# Designing a minibinder against a DUF600 protein

The target was a DUF600 domain-containing protein from Acetobacteraceae, possibly just one domain of it.

Target sequence: MNNAAPPGSKAILNAIAELVLIAVPEEEEETCRAIEMHMAFTGNVELGDTNVYFGFDYETQEGEKVNFSPFEDESTEGHIRYLHDLQHELLELRAAFWRENPARDQPVWTGLTLRVEMAEGSFSVDFDY

Starting minibinder, 70 residues: MTEKEKAKLIISKLPPRTRKQVLDVLSELTPDAEVKMVVSEYMGKNYVNMMIKEEIGGKLIHEEVIIEIR

In silico complex, binder last:
């Protein structure tokens, strides 16, 4: 199900998309058509858990998805720290969304997929509920 | 200090519920899994970040798990 983006999420996700766009190795640029960041919450929200999994894939021109870890080498240490800050900001945004639902009658999102298309540098986000 | 030794040190200092959450994640990993664990701070809150690399079915799998320390 594709829902409207939660308030305040657009700027954070745009910054993540810009980082993800430059994460692909130079030698993979011709074979890569998209990069995806996946996010899944696994903790018990009633207990205030914030367990979350992040994963990254690039997609080849043939449609194969290949899992990878962006910014692993020492020359990119600043990029990974910034990515972590943005991820933490997303976690805080989710916590705020849950807290600001006084009726407790709306589910908090349980995940998202951010997809960046390499050809245009455009991105899309699909939230799971 | 090795990454395993760093992780054990971090785990030893976690509050009980956070420690259980971390140990539950680790219990699902293959024996060969490589885990890098760091504590980070953002906006006055602390987190455990676990960068995990494991081989499943001949494929290398990378993932990151983030857990708020509370």
């Amino acid at each position: 199900m594709n829902n409207a983006a939660p308030p305040g999420s657009k700027a954070i996700l745009n910054a993540i998309a810009e980082l993800v766009l430059i994460a692909v190795p130079e030698e993979e640029e011709e074979t890569c058509r998209a990069i995806e960041m996946h996010m899944a919450f696994t903790g018990n929200v009633e207990l205030g858990d914030t367990n979350v999994y992040f994963g990254f894939d690039y997609e080849t021109q043939e449609g194969e998805k290949v899992n990878f870890s962006p910014f692993e080498d020492e020359s990119t240490e600043g990029h990974i720290r910034y990515l972590h800050d943005l991820q933490h900001e997303l976690l805080e945004l989710r916590a705020a969304f849950w807290r600001e639902n006084p009726a407790r009658d709306q589910p908090v999102w349980t995940g998202l997929t951010l997809r960046v298309e390499m050809a245009e540098g455009s991105f899309s986000v699909d939230f799971d509920y | 200090m090795t990454e395993k030794e760093k992780a054990k040190l971090i785990i030893s200092k976690l509050p009980p519920r956070t420690r259980k959450q971390v140990l539950d994640v680790l219990s699902e990993l293959t024996p060969d899994a490589e885990v890098k664990m760091v504590v980070s701070e953002y906006m006055g809150k602390n987190y455990v970040n676990m960068m995990i690399k494991e081989e499943i079915g001949g494929k290398l799998i990378h993932e990151e798990v983030i857990i708020e320390i509370r």

All structures and binding effects here were computed, and none has been tested by experiment.

In the starting model, the binder's third strand paired with a target strand, with backbone hydrogen bonds joining E64 to target F54 and I66 to target V52. Its first two strands faced the target helix around H88, while R17 and Q21, on its second helix, reached the target loop around D49.

Each variant was built on the baseline, the best design so far, and its changes were kept only if predicted binding improved. Residues belong to the binder unless labeled as the target's.

## 1. R17A+S40T+Y42F

R17 formed a salt bridge with target D49. On the first strand, S40 hydrogen-bonded to target H88, and Y42 to target E89. When R17A+S40T+Y42F was introduced, binding was predicted to weaken.

The model could not place this variant reliably, so its contacts were unknown. Losing the arginine's charge or the tyrosine's hydroxyl may have mattered.

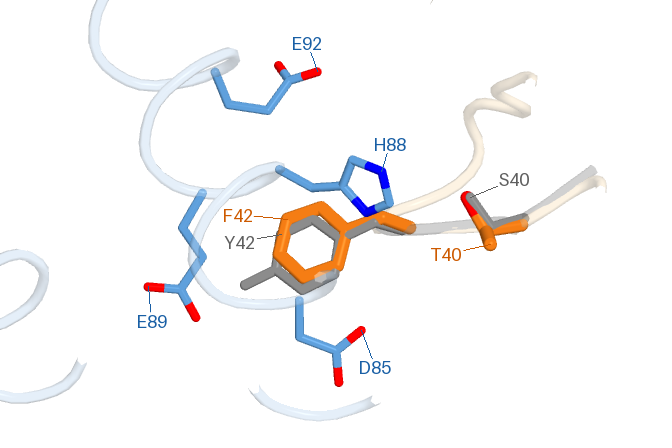
Y42F and S40T beside target D85, H88, E89 and E92, with old side chains gray, new ones orange and target residues blue. Here and below, any dashes link polar atoms that lie close in one sampled model; some don't hold up in repeat predictions, and the text doesn't count them.

## 2. R19K+T30N+E64Y

Helical R19 and loop residue T30 made no lasting target contact, whereas E64 hydrogen-bonded to target H84. With R19K+T30N+E64Y, the modeled binder held the target more firmly, and this became the baseline.

Y64 kept the strand pairing, lay against target F54 and F56, and hydrogen-bonded to target S69. Since K19 and N30 stayed out of the interface, the new aromatic packing was the likeliest explanation, though it was not isolated.

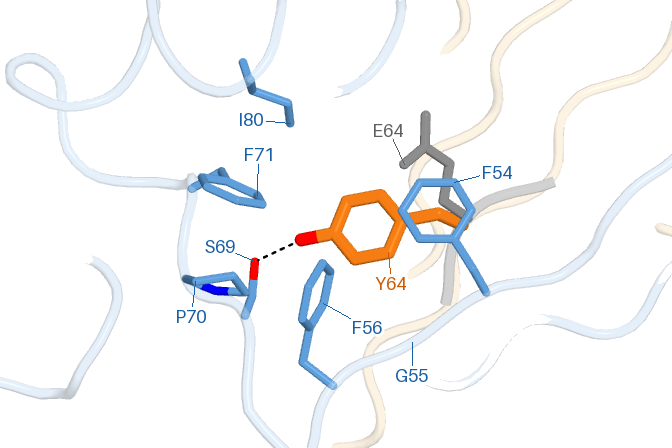
E64Y near target F54, F56 and S69.

## 3. Q21N+Y64W+R70H

Q21 hydrogen-bonded to target D49, the terminal R70 formed a salt bridge with that same residue, and Y64 rested on target F54 and F56. Compared with the baseline, the binder carrying Q21N+Y64W+R70H showed a large gain in predicted affinity. All three changes were carried forward.

W64 met target F54, H79 and L83, while N21 and H70 only grazed the target loop. K36 gained a hydrogen bond to target T76, and V38 reached target I80. The sheet may have settled better against the target helix, but no single change could be credited.

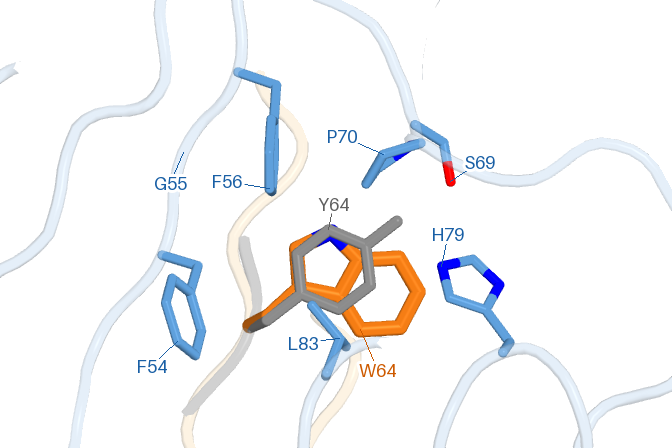
Y64W near target F54, H79 and L83.

## 4. K36T+V65I+I66W

K36 bonded to target T76, V65 touched target Y53, and I66 nestled among target F54, L83, H84 and Q87. When K36T+V65I+I66W was assessed, the binder fell far short of the baseline in predicted binding.

T36 lost its partner, and I65 behaved like valine. W66 reached target H88 and L91 instead of target L83 and H84, suggesting that the bulky ring could not sit where isoleucine had.

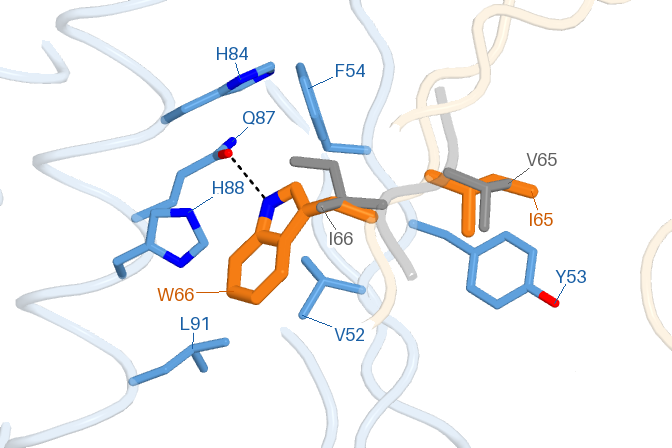
I66W and V65I with target V52, Y53, Q87 and H88.

## 5. K36E+V38M+I61P

On the first strand, K36 and V38 contacted target T76 and I80, respectively; on the third, I61 touched target N67. In terms of predicted binding, K36E+V38M+I61P was a step backward.

M38 and P61 kept their partners, but E36 did not. The missing hydrogen bond could have contributed, as could proline, which fits poorly in strands.

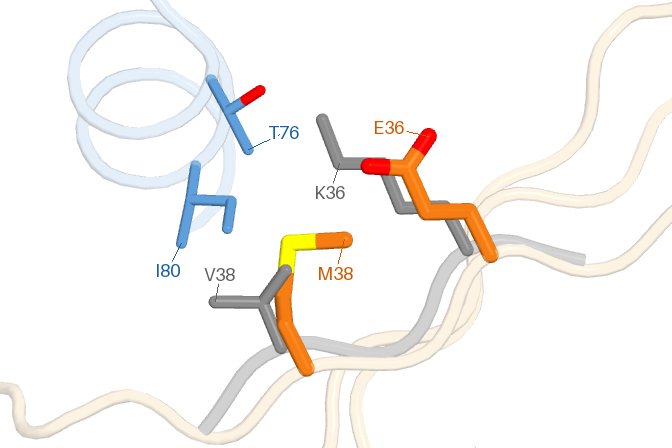
V38M and K36E beside target T76 and I80.

## 6. N21R+L60E+I61V

N21 brushed target D49 and N51. L60 grazed target N67, and I61 lay against it. Binding-wise, the N21R+L60E+I61V variant was predicted to be impaired.

R21 hydrogen-bonded to target D49 and N51, but R17 and E68 lost bonds to the same region, and E60 and V61 scarcely reached target N67. The arginine may simply have traded one set of bonds for another while valine gave up packing.

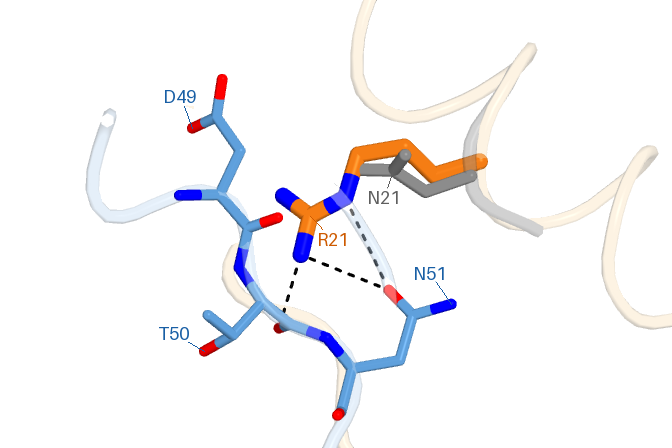
N21R beside target D49, T50 and N51.

## 7. V25I+L60S+I66T

V25, on the second helix, had no lasting target contact, L60 grazed target N67, and I66 sat against target F54, L83, H84 and Q87. Introducing V25I+L60S+I66T was predicted to weaken binding greatly.

I25 and S60 made only glancing contacts. T66 kept the backbone pairing but lost the side-chain packing, probably because threonine, although branched like isoleucine, is smaller and more polar.

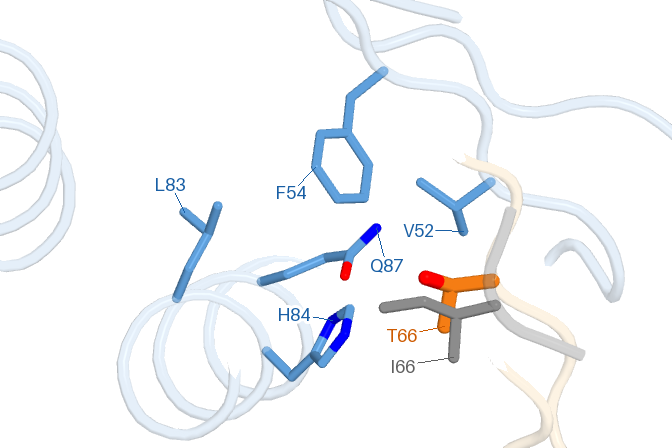
I66T among target V52, F54, L83, H84 and Q87.

## 8. R17K+I61V+W64N

R17 engaged target D49 and the backbone of target L47, I61 touched target N67, and W64 spanned target F54, H79 and L83. With R17K+I61V+W64N, the modeled binder held the target far less firmly.

The binder shifted, K17 made no salt bridge, and V61 loosened. N64 stayed on target F54 but no longer reached the target helix. Losing either the ring or the salt bridge could have been costly.

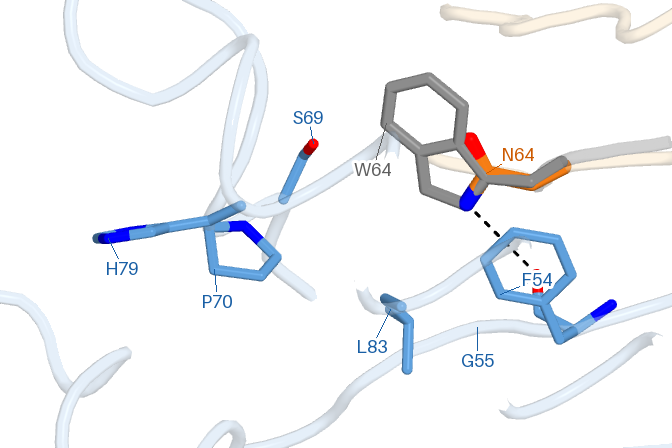
W64N near target F54, H79 and L83.

## 9. N21Q+Y47F+I66M

N21 skimmed the target loop, while Y47, on the second strand, joined I66 against target H84. Relative to the baseline, the binder carrying N21Q+Y47F+I66M showed a large loss of predicted affinity.

Q21 bonded to target N51, but F47 and M66 both left target H84 for target H88, and the first strand lost contacts. Flexible methionine may have replaced isoleucine's shape poorly despite being hydrophobic.

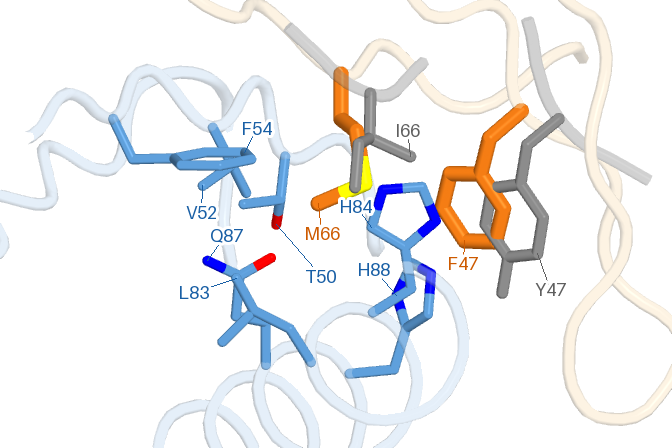
I66M and Y47F with target V52, H84 and H88.

## 10. W64S

W64 bridged target F54 in the strand and target H79 and L83 in the helix. Assessed alone, W64S left predicted binding far below the baseline.

S64 kept only the backbone pairing. The binder shifted, and K36 and V38 lost their partners. This single change showed that the side chain mattered, probably because a large ring helped seat the whole sheet.

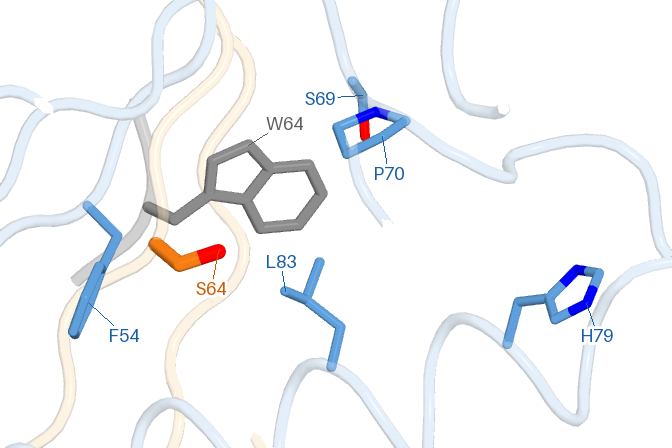
W64S near target F54, H79 and L83.

## 11. I66S

I66 paired with target V52 and fitted against target F54, L83, H84 and Q87. In terms of computed binding, I66S was a large step backward.

S66 lost both the packing and the backbone pairing, and the binder moved. A hydrophobic side chain here appeared to be another anchor for the strand.

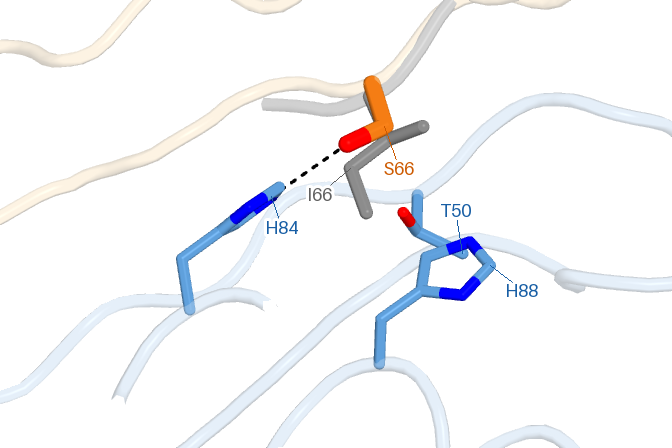
I66S near target T50, H84 and H88, with the old binder superimposed on the new pose.

## 12. N49H+H62N+E68T

N49, on the second strand, touched target I80. On the third, H62 lay along target N67, F68 and S69, and E68 bonded to target T50. For binding, the N49H+H62N+E68T variant was predicted to be severely impaired.

N62 and T68 kept similar partners, but H49 met target H84 and H88, and K36, V38 and S40 lost contacts with the target helix. The larger histidine may have pushed the sheet out of place, although it was not tested alone.

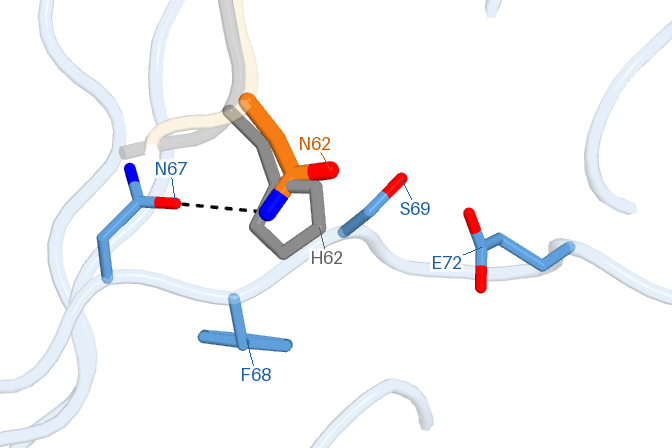
H62N beside target N67, F68 and S69.

## 13. R17F+Y47T

R17 held target D49 in a salt bridge, and Y47 leaned on target H84. Once R17F+Y47T was introduced, binding was expected to weaken sharply.

No dependable bound arrangement emerged, so contacts could not explain the result. Removing a charge partner and an aromatic surface together was a plausible cause.

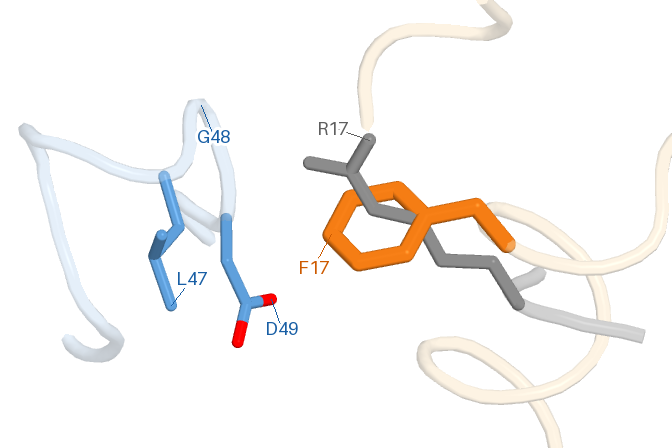
R17F near target L47, G48 and D49.

## 14. W64Y

In the baseline, still variant 3, W64 contacted target F54, H79 and L83. With W64Y, the binder was predicted to hold the target more firmly, and the change was kept.

Y64 retained those partners, added target F56 and P70, and hydrogen-bonded to target S69. M51 also reached target H79. A slimmer ring with a polar tip apparently fitted better. This suggested that variant 3 owed its gain to Q21N, R70H or both, rather than to tryptophan.

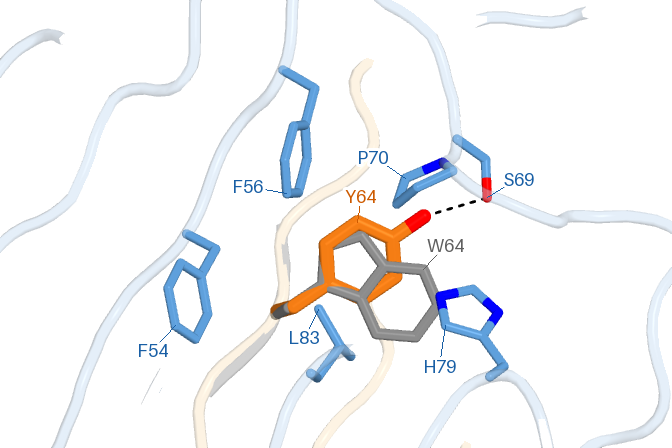
W64Y among target F54, F56, S69, P70, H79 and L83.

## 15. Y42E+I61R

Y42 now lay across target R81, H84 and H88 and bonded to target D85, while I61 touched target N67. Against the new baseline, the binder carrying Y42E+I61R showed a loss of computed affinity.

R61 kept its partner, but E42 touched only target H84. Glutamate probably covered the helix less well, and its charge may have been unwelcome near target D85.

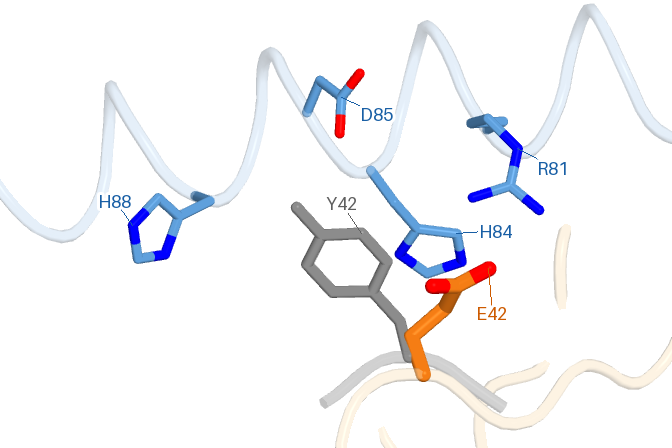
Y42E beside target R81, H84, D85 and H88.

## 16. H62F

H62 bonded through its backbone to target N67 and rested on target F68 and S69. When H62F was assessed, predicted binding was about level with the baseline, so histidine stayed.

F62 reproduced these contacts, suggesting that the histidine's ring nitrogens contributed little.

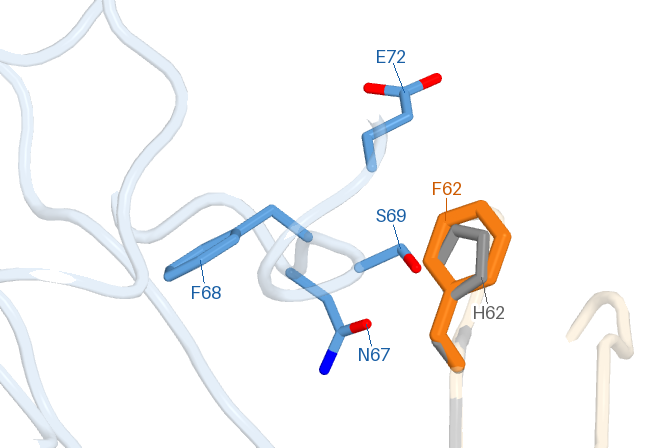
H62F beside target N67, F68 and S69.

## 17. N21Q+L60E

In this baseline, N21 hydrogen-bonded to target D49, and L60 brushed target N67. In terms of predicted binding, N21Q+L60E was an improvement, and both changes were carried forward.

Q21 bonded to target N51, E60 remained peripheral, and I66 gained packing against target V52. Glutamine's longer reach may have helped, but other contacts were lost, and the cause was unclear. Both changes had appeared in losing variants, a reminder that a combined result does not judge each part.

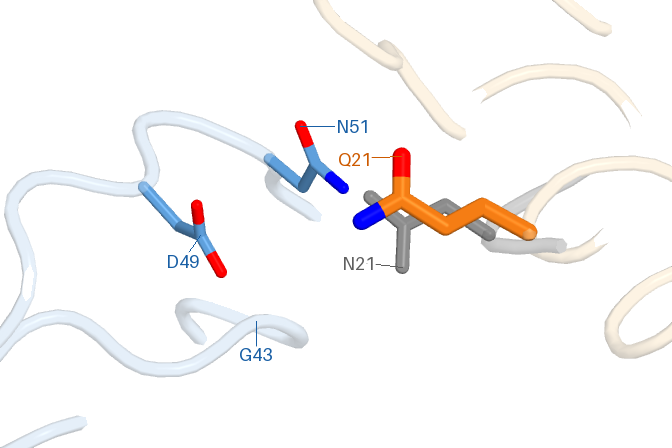
N21Q near target D49 and N51.

## 18. T18V+Q21R+E63Q

Helical T18 had no stable target contact, Q21 bonded to target N51, and E63 lay against target Y53. As for binding, the T18V+Q21R+E63Q variant was impaired in the prediction.

V18 stayed clear, and Q63 kept its partner. R21 added a salt bridge to target D49, but E68 lost its bonds to target T50 and N51. As in variant 6, arginine may have competed with E68 for the loop.

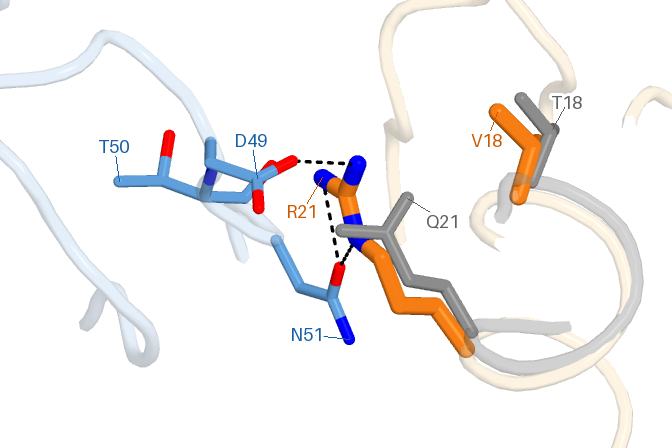
Q21R and T18V with target D49, T50 and N51.

## 19. I61H+I67H

Toward opposite ends of the third strand, I61 touched target N67 and I67 touched target N51. When I61H+I67H was introduced, binding was predicted to weaken greatly.

H67 kept its partner, H61 barely did, and the binder shifted, costing Q21 and K36 their hydrogen bonds. Isoleucine favors strand geometry, so replacing both may have unsettled the pairing strand.

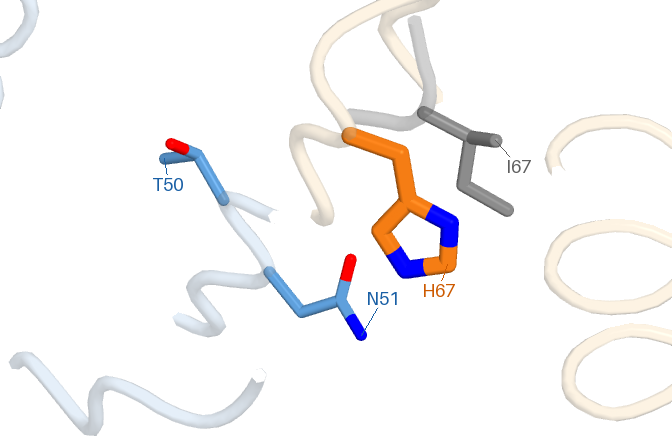
I67H beside target T50 and N51.

## The resulting design

The best design was variant 17, predicted to bind far better than the start. Its net changes were R19K+T30N+L60E+E64Y+R70H, with position 21 back at glutamine.

Final sequence: MTEKEKAKLIISKLPPRTKKQVLDVLSELNPDAEVKMVVSEYMGKNYVNMMIKEEIGGKEIHEYVIIEIH

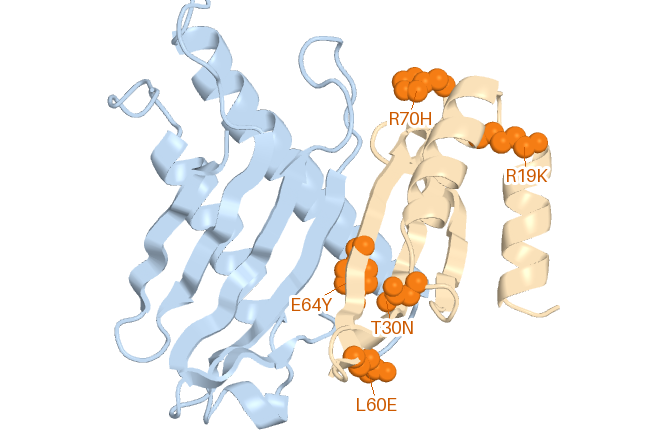
The final complex, with the target pale blue, the binder pale orange and side chains that differ from the start as orange spheres.

## What this target wants from a binder

The predictions favored a strand paired with target V52 and F54 and secured by two side chains. Position 64 called for an aromatic ring reaching from target F54 to target H79 and L83. Tyrosine, which also bonded to target S69, surpassed tryptophan. Position 66 favored isoleucine against target L83, H84 and Q87. Serine alone at either position was very costly, and variants containing N64, T66, M66 or W66 also fared far worse despite keeping their backbone pairing.

The evidence for supporting positions came mostly from combined changes. The favored design met the target helix with K36, a small hydrophobic V38, polar S40 and N49, and aromatic Y42 and Y47. It held the target loop through R17's salt bridge and hydrogen bonds from Q21 and E68, and it kept isoleucine at 61 and 67. Position 62 accepted histidine or phenylalanine.

The predictions argued most firmly against shrinking either anchor, and more tentatively against replacing R17, placing arginine at 21, or putting acidic residues at 36 or 42. They favored preserving the sheet's seat on target T76, I80 and H84, which was disturbed in many of the largest predicted losses.